# Supplementary Note: Side-Chain Changes at the Interface Between a Three-Helix Patch of a Pseudomonas DUF1090 Protein and a Designed Minibinder

## The target surface and the starting binder

The surface covered by the binder lies mostly on helical parts of the target, with a short loop at one edge. It is mixed in character: a few greasy side chains sit among polar ones, with acidic groups towards one end and a basic group near the other. The target is a DUF1090 domain-containing protein from Pseudomonas, and the binder is a 92-residue helical minibinder. Every structure and every binding outcome described here was computed, and none was measured.

Target sequence: MRVFAACLPSVLLIQPMTASAAEARSTVPDDVSSYVIKRNNCDSLRGDIPEQDPADPDNIHRLASEANKYCKGTDQQLKQLKEKYAENESVLKRLSGYEEHIEADMSQ

Starting binder sequence: SEELELIIEITEILFPLIYGKNKKLTKEEKETRKDFKKVLRAPEEGEFTLENIELMRKILEKVKEKLGKKAKDEIEEAEELINELEEVIKNQ

Modelled complex:
């Protein structure tokens, strides 16, 4: 439902921004890219859990354990990146699509 | 890097098209999610290869079959980005 709700490129509004083209082609910092890759793996595995057979709890536990391998530490990582890049609107916009505080749901 | 930026953009477009609202999934949709997870894993496991490009194209075809005109703009944008990524990989 709210996973990646902000990732539609059509939200790139028709607003005229003099620096938009340069910002759109600017490199994503390596620590942000690393987080995004890790978090997308986390989110894809989390997204598969509701689709599993409820009569097969061992498979659900295995998948949750695998997801937590990628999800562990991502709440703090997201917070730290938003603080580090507080002056970088392009980075903040990219990070705004990720739900905060997802690890509490996984720690059971 | 330019390669990672393109991968991230493509997956941002495809992710909501593949992981929509919770619904009973067909076998084909389950296979598409399996393929997508391979794409998501590839940057962590090593280089993103032309085999991963073919996998992205296979995923896009399945999205096109399922959503068609409902996601026309997203599908067209993803295809353009996949073409760019392929050129980046070939020029490495």
């Amino acid at each position: 439902m709210r996973v990646f709700a902000a990732c539609l490129p059509s939200v790139l509004l028709i607003q005229p921004m003099t620096a938009s083209a340069a910002e759109a082609r600017s490199t994503v910092p390596d620590d942000v890219s690393s987080y995004v890759i890790k978090r997308n793996n986390c989110d894809s595995l989390r997204g598969d859990i509701p689709e599993q057979d409820p009569a097969d709890p061992d498979n659900i536990h295995r998948l949750a354990s695998e997801a937590n391998k990628y999800c562990k530490g991502t709440d703090q990582q997201l917070k730290q990146l938003k603080e580090k890049y507080a002056e970088n609107e392009s980075v903040l916009k990219r990070l705004s699509g990720y739900e905060e505080h997802i690890e509490a749901d996984m720690s059971q | 890097s330019e390669e990672l930026e393109l991968i991230i953009e493509i997956t941002e477009i495809l992710f909501p098209l593949i992981y929509g609202k919770n619904k009973k999934l067909t076998k084909e949709e389950k296979e598409t999610r399996k393929d997508f997870k391979k794409v998501l894993r590839a940057p962590e496991e090593g280089e993103f290869t032309l085999e991963n490009i073919e996998l992205m194209r296979k995923i896009l075809e399945k999205v096109k079959e399922k959503l068609g005109k409902k996601a026309k703009d997203e599908i067209e944008e993803a295809e353009e980005l996949i073409n760019e990524l392929e050129e980046v990989i070939k020029n490495q």

Two binder helices made most of the starting interface. On helix 1, the binder's Leu4 and Ile8 lay over the target's Ile37, Ser33 and Val36, while Glu5 reached the loop at Thr27 and Val28. Glu12 formed a salt bridge with the target's Arg94. Phe15 rested on Asn40, Asp43 and Ser44, and Tyr19 extended to Ser44, Gly47 and Asp48. On helix 2, the binder's Arg33 and Lys37 both formed salt bridges with the target's Asp48, Leu40 covered Asn40, and Pro43 and Glu44 sat against Ile37. Each mutant below was built on the best design so far and compared with it.

## The polar flank of binder helix 2

The first mutant combined Leu4 to Ile on helix 1 with Lys37 to His on helix 2. In this binder, the pair was predicted not to alter binding. Ile4 stayed against the target's Ile37, as Leu4 had. Lys37 had packed against Ser44 and formed a salt bridge with Asp48; His37 instead made hydrogen bonds to both residues and also touched Leu45. Histidine's polar ring probably made up for the lost salt bridge, although the two changes were not separated. The starting design remained the best design so far.

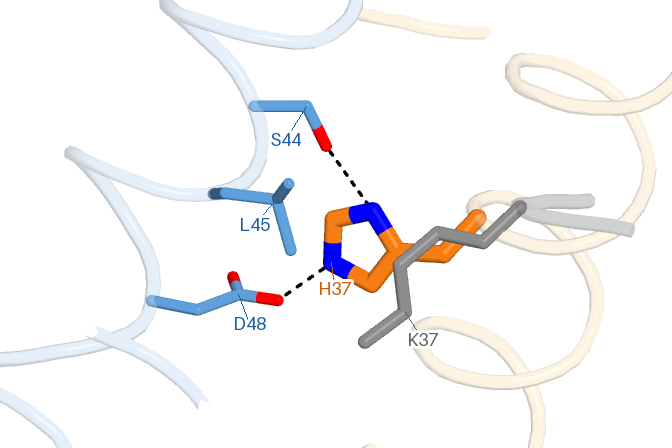
Close-up of Lys37 to His, with the old side chain in gray, the new one in orange and the target's Ser44, Leu45 and Asp48 in blue. The close-ups each come from a single predicted structure, whose polar contacts are dashed; the text counts only contacts that most of the models share.

The next mutant carried Arg41 to Lys, also on helix 2. With this change present, the binder's hold on the target was predicted to tighten. Arg41 had formed a salt bridge with the target's Glu66, and Lys41 kept it. Elsewhere, the binder's Leu4 gained contact with Ser33. Both side chains are positively charged, which explains why the salt bridge survived but not why the prediction improved. Lys41 was carried forward in the new best design so far.

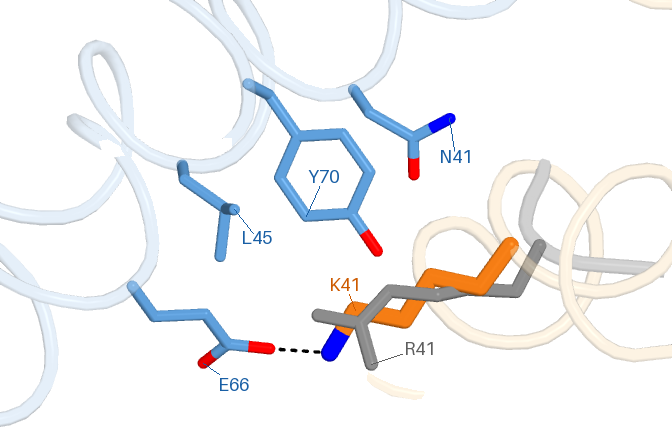
Close-up of Arg41 to Lys, with the target's Asn41, Leu45, Glu66 and Tyr70.

## The loop after binder helix 1

Another mutant replaced Lys23 with Arg in the loop between helices 1 and 2. Set against the best design so far, its predicted binding was far inferior. Lys23 had made only a marginal contact with the target's Glu51, and Arg23 made no lasting one. The binder's Tyr19 also lost its packing against Gly47. Since lysine and arginine carry the same charge, these small differences do not account for so large a predicted drop. Lys23 was kept.

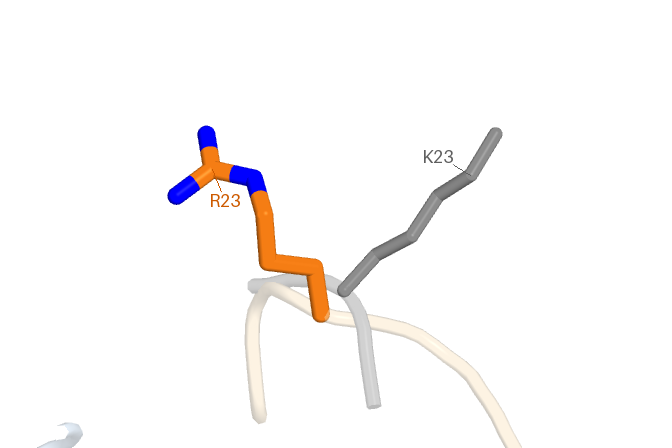
Close-up of Lys23 to Arg, where no target residue is close enough to be drawn.

## The middle of binder helix 2

The following mutant paired Leu40 to Phe with Glu44 to Asp. Summary for the pair: a large predicted setback. Leu40 had packed against the target's Asn40, and its backbone had hydrogen-bonded to Asn41; Glu44 had rested on Ile37. The model could not place the mutant reliably, so its new contacts cannot be read. Phenylalanine's greater bulk may have fitted poorly at position 40, but the shorter acid at 44 could equally have contributed. Leu40 and Glu44 both stayed.

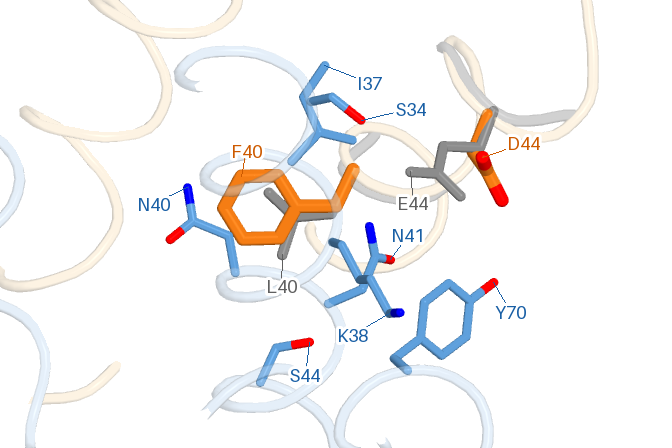
Close-up of Leu40 to Phe and Glu44 to Asp, laid onto the earlier design's pose, with target residues including Ile37, Asn40, Asn41 and Tyr70.

## Position 8 on binder helix 1

The next mutant joined Ile8 to Leu on helix 1 with Asn22 to Gln in the loop. Taken as a pair, the changes appeared to favor binding in the prediction. Ile8 had touched the target's Ser33 and Val36, whereas Leu8 kept only Ser33. Neither Asn22 nor Gln22 had a lasting contact with the target. The binder's Glu44 gained a hydrogen bond to Tyr70, while Leu4 lost its contact with Ile37. These mixed shifts do not clearly explain the gain, and neither change can be credited alone. Leu8 and Gln22 were carried forward.

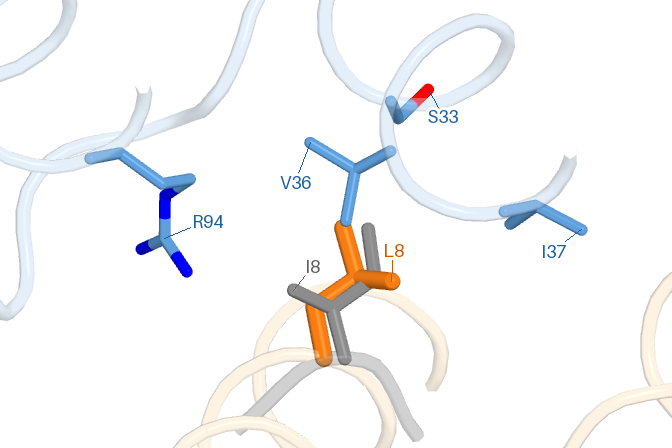
Close-up of Ile8 to Leu, with the target's Ser33, Val36, Ile37 and Arg94.

A further mutant returned Leu8 to Ile and changed Glu44 to Phe. In this binder, the combination was predicted to reduce binding. Ile8 touched Ser33, Val36 and Ile37, more of the target than Leu8 had. Glu44 had packed against Tyr70 and hydrogen-bonded to it; Phe44 covered Ile37, Lys38 and Tyr70 but could not make that side-chain hydrogen bond. The binder also shifted on the target, and Glu5 lost its hold on Thr27 and the backbone of Val28. The lost polar contacts may have outweighed the added greasy ones, though the two changes were not tested apart. Leu8 and Glu44 were retained.

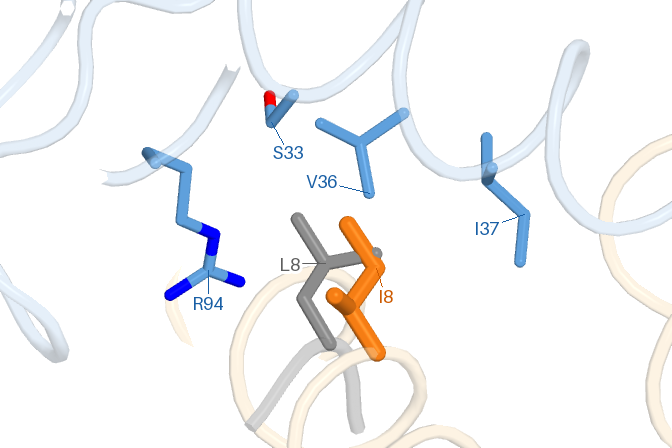
Close-up of Leu8 to Ile, with the target's Ser33, Val36, Ile37 and Arg94.

Leu8 to Met was then tried alone. With methionine present, the binder's hold on the target was predicted to loosen greatly. Met8 reached Val28, Ser33, Val36, Ile37 and Arg94, where Leu8 had touched only Ser33. At the same time, the binder's Tyr19 lost its packing against Gly47 and its hydrogen bonds to Asp48 and the backbone of Ser44. Methionine is more flexible than leucine, and holding it in place may have carried a cost; in any case, the wider contact was not matched by better predicted binding. Leu8 stayed.

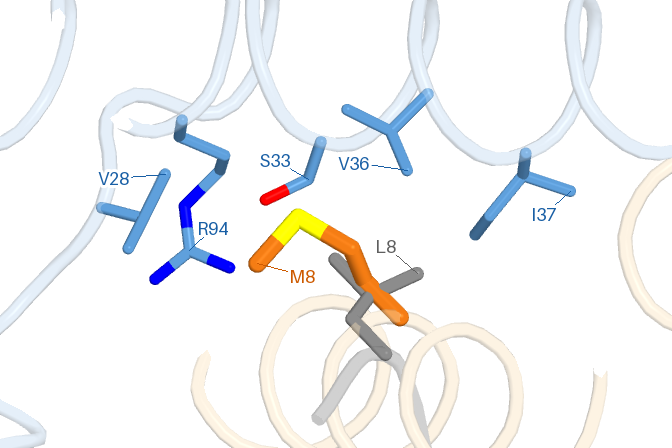
Close-up of Leu8 to Met, with the target's Val28, Ser33, Val36, Ile37 and Arg94.

## Charged contacts at Asp48 and Arg25

The next mutant combined Lys37 to Ile on helix 2 with Glu84 to Asn on helix 4. Set against the best design so far, its predicted binding was far inferior. Lys37 had formed a salt bridge with the target's Asp48, and Glu84 had formed one with Arg25. No reliable pose was obtained for the mutant. Both replacements are uncharged and so cannot form those salt bridges, a likely reason for the drop, but the share owed to each is unknown. Lys37 and Glu84 were kept.

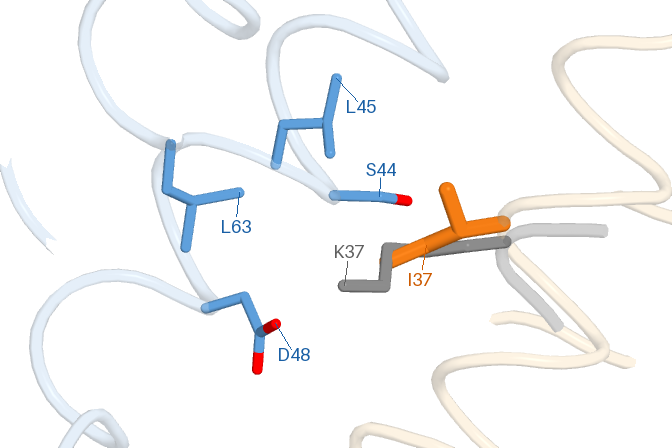
Close-up of Lys37 to Ile, with the target's Ser44, Leu45, Asp48 and Leu63.

## The two ends of binder helix 1

Phe15 to Leu was tested as a single change towards the far end of helix 1. Summary for Phe15 to Leu: a large predicted setback. Phe15 had covered the target's Asn40, Asp43 and Ser44, while Leu15 reached only Asn40. New contacts appeared elsewhere, including a hydrogen bond from Tyr19 to Ser44, but Pro43 lost its place against Ile37. Leucine is smaller and lacks the aromatic ring, so it probably left part of this surface uncovered. Phe15 remained.

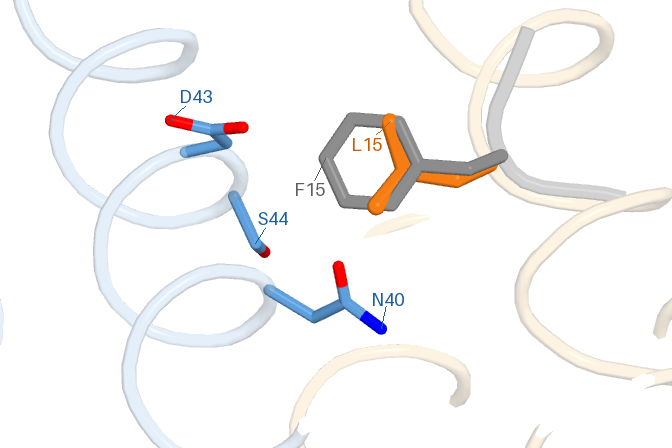
Close-up of Phe15 to Leu, with the target's Asn40, Asp43 and Ser44.

At the other end of the helix, Glu5 to Lys was made together with Glu84 to Ala on helix 4. Taken together, these changes appeared to disfavor binding strongly in the prediction. Glu5 had packed against the target's Thr27 and Val28 and hydrogen-bonded to the backbone of Val28; Lys5 only touched Ser26. Ala84 lost the salt bridge that Glu84 had made with Arg25. Removing two negative charges near a basic part of the target probably hurt, but the changes cannot be weighed separately. Both glutamates stayed.

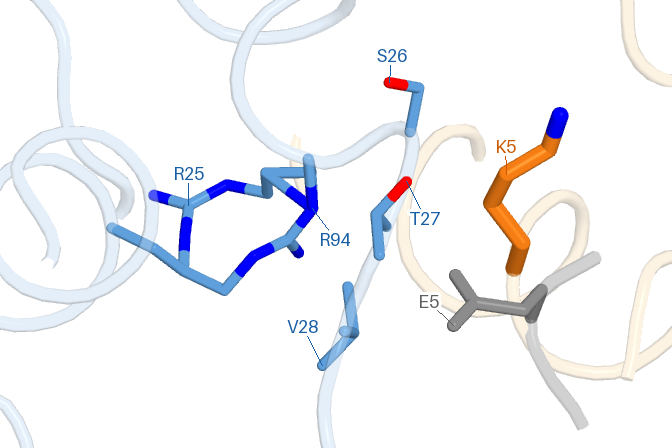
Close-up of Glu5 to Lys, with the target's Arg25, Ser26, Thr27, Val28 and Arg94.

## The loop and position 43

One mutant carried three changes: Lys23 to Arg and Thr26 to Ser in the loop, and Pro43 to Ile on helix 2. In this binder, the set was predicted to boost binding. Positions 23 and 26 had no lasting contact with the target before or after. Pro43 had rested on the target's Ile37, and Ile43 did the same. Yet Tyr19 lost its hydrogen bonds to Asp48 and the backbone of Ser44, and the backbone of Leu40 lost its hydrogen bond to Asn41. The contacts therefore do not explain the gain. Arginine at 23 had accompanied a large predicted drop when tried alone in an earlier background, so its effect may depend on the surrounding sequence. All three changes were carried forward.

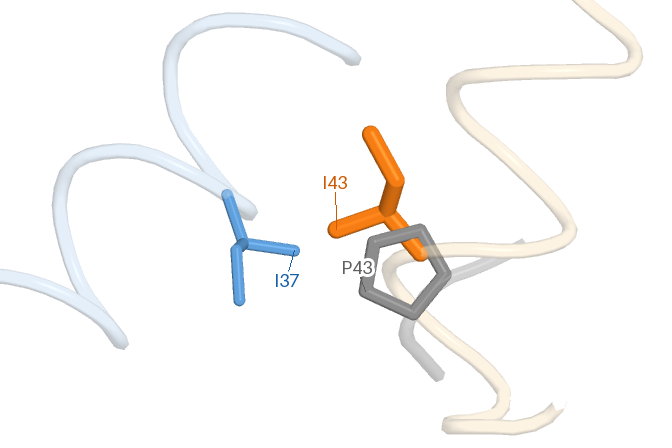
Close-up of Pro43 to Ile, with the old binder laid onto the new pose and the target's Ile37 shown.

## Across both helices

The next mutant combined Glu5 to Trp, Leu8 to Ile and Leu40 to Arg. With all three present, the binder's hold on the target was predicted to loosen greatly. In the best design so far, Glu5 formed a salt bridge with the target's Arg94, Leu8 packed against Val28 and Ser33, and Leu40 covered Asn40. The mutant had no dependable pose to compare. Tryptophan has no charge to pair with Arg94, which may be part of the reason, but no single change can be blamed. Glu5, Leu8 and Leu40 were retained.

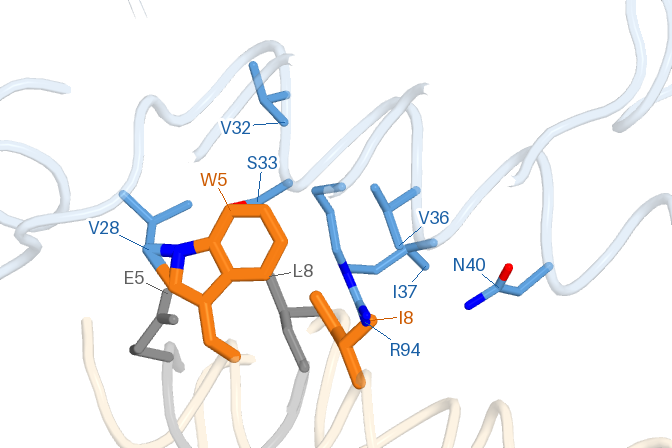
Close-up of Glu5 to Trp and Leu8 to Ile, with target residues including Val28, Ser33, Ile37 and Arg94.

## Positions 33 and 19 near Gly47 and Asp48

Arg33 to Tyr was tried alone on helix 2. Set against the best design so far, its predicted binding was far inferior. Arg33 had formed a salt bridge with the target's Asp48 and hydrogen-bonded to the backbone of Gly47. The model gave no trustworthy placement for Tyr33. Tyrosine is polar but lacks the positive charge needed for the salt bridge, which probably explains much of the drop. Arg33 stayed.

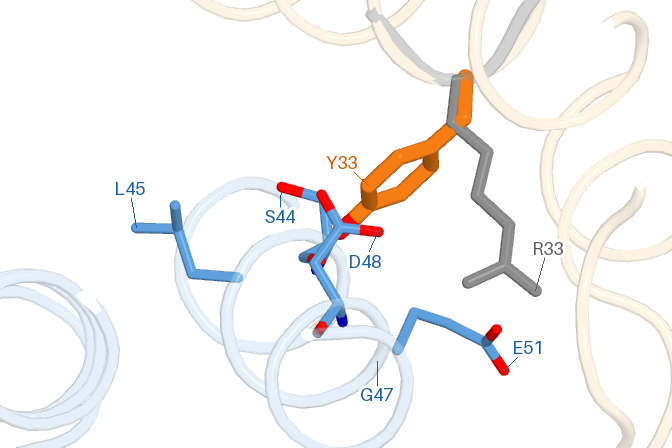
Close-up of Arg33 to Tyr, laid onto the earlier design's pose, with the target's Ser44, Leu45, Gly47, Asp48 and Glu51.

Tyr19 to Phe followed, again as a single change. Summary for Tyr19 to Phe: a predicted setback. Tyr19 had packed against the target's Ser44 and Gly47, while Phe19 kept only Ser44. Lys37 gained contact with Ser44. Phenylalanine keeps the aromatic ring but lacks tyrosine's hydroxyl, and that lost polarity may matter on this mostly polar patch. Tyr19 was kept.

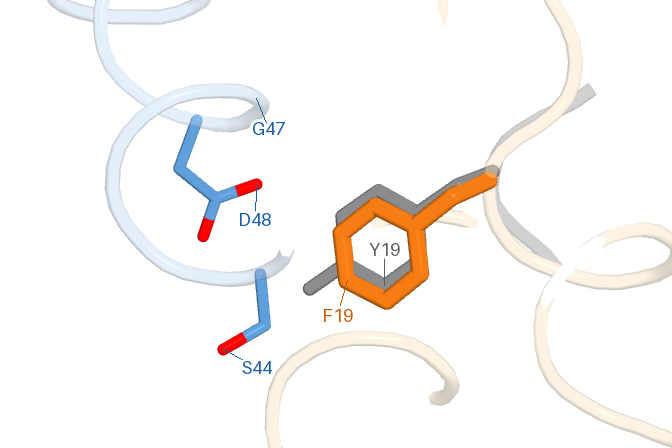
Close-up of Tyr19 to Phe, with the target's Ser44, Gly47 and Asp48.

## Positions 8 and 37 together

A double mutant paired Leu8 to Tyr with Lys37 to Arg. Taken together, the changes appeared to disfavor binding strongly in the prediction. Leu8 had packed against the target's Val28 and Ser33; Tyr8 touched Ser33, Val36 and Ile37. Lys37 had paired with Asp48, whereas Arg37 formed its salt bridge with Glu66 and rested on Leu45. Tyrosine's larger size may have suited position 8 poorly, and the salt bridge to Asp48 was lost as well, so the cause remains shared. Leu8 and Lys37 stayed.

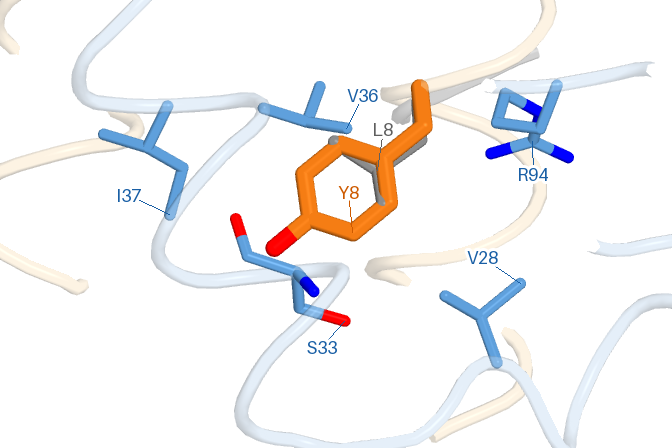
Close-up of Leu8 to Tyr, with the target's Val28, Ser33, Val36, Ile37 and Arg94.

## Binder helix 2, from position 30 to 43

Another mutant joined Arg33 to Tyr with Ile43 to Leu. In this binder, the pair was predicted to reduce binding greatly. Arg33 had held Asp48 and the backbone of Gly47, and Ile43 had packed against Ile37. No reliable pose emerged. Losing the positive charge at 33 is again a likely contributor, while the effect of Leu43 remains hidden. Arg33 and Ile43 were retained.

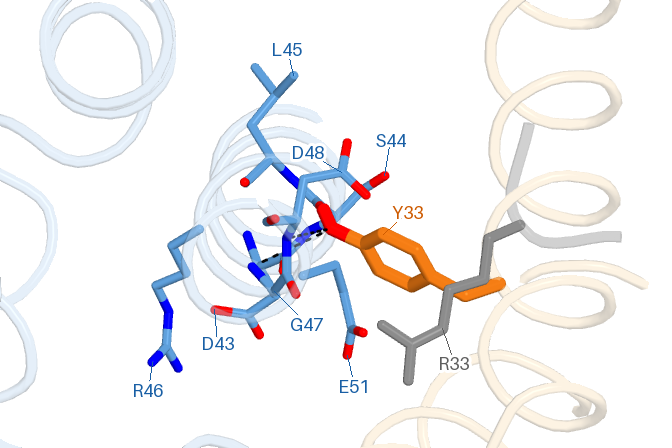
Close-up of Arg33 to Tyr, with target residues including Ser44, Gly47, Asp48 and Glu51.

A triple mutant carried Lys30 to Met, Arg33 to Lys and Leu40 to Glu. With these changes present, the binder's hold on the target was predicted to loosen greatly. Lys30 had no lasting contact with the target, Arg33 held Asp48 and the backbone of Gly47, and Leu40 covered Asn40. The mutant's pose was again unreliable. Glutamate puts a charge where a greasy side chain had packed, a plausible cause, but the other two changes may also have contributed. None of the three was carried forward.

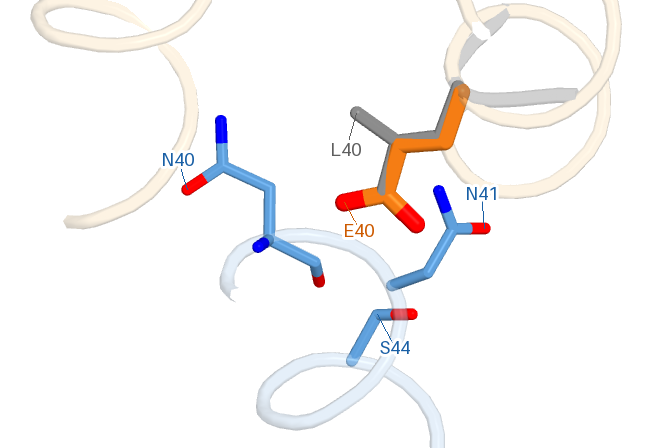
Close-up of Leu40 to Glu, laid onto the earlier design's pose, with the target's Asn40, Asn41 and Ser44.

## The final design

The overall best was the design carrying Ile8 to Leu, Asn22 to Gln, Lys23 to Arg, Thr26 to Ser, Arg41 to Lys and Pro43 to Ile. It was predicted to bind far better than the starting design, and its modelled interface was confident.

Final binder sequence: SEELELILEITEILFPLIYGKQRKLSKEEKETRKDFKKVLKAIEEGEFTLENIELMRKILEKVKEKLGKKAKDEIEEAEELINELEEVIKNQ

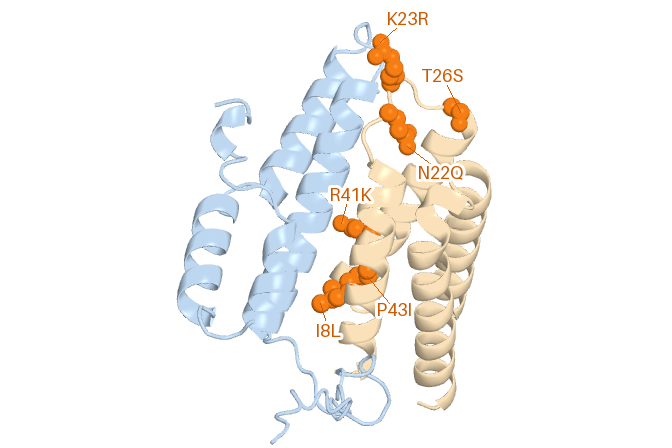
The whole final complex, with the target in pale blue, the binder in pale orange and the side chains that differ from the start as orange spheres.

## What this target wants from a binder

The predictions favored a binder that matched charge at both ends of the site and kept well-fitted side chains between them. Towards the target's Asp48, the clearest need was arginine at position 33, where tyrosine alone brought a large predicted loss; lysine there was tried only alongside other changes. Position 37 also favored a side chain able to engage Asp48. Lysine did so, and histidine, tested with a second change, was about as good. Towards the target's Arg94 and Arg25, the predictions favored keeping acids at positions 5 and 84, although their replacements were never tested singly.

Between these ends, phenylalanine at 15 and tyrosine at 19 were each supported by single changes: leucine at 15 and phenylalanine at 19 both lowered predicted binding. Leucine was the favored residue at position 8, with methionine clearly disfavored by itself and the evidence on isoleucine and tyrosine clouded by accompanying changes. Leucine at 40 also looked worth keeping, since mutants with phenylalanine, arginine or glutamate there all fared far worse, but always in company. Isoleucine at 43 and glutamate at 44 belonged to the best design without being proven individually.

Lysine at 41 was favored on its own, while changes in the loop at 22, 23 and 26 had effects that contacts could not explain. The predictions advised against giving up charge opposite Asp48, shrinking the aromatic residue at 15, or judging a change by contact count alone: methionine at 8 touched more of the target and was still predicted to bind far less well.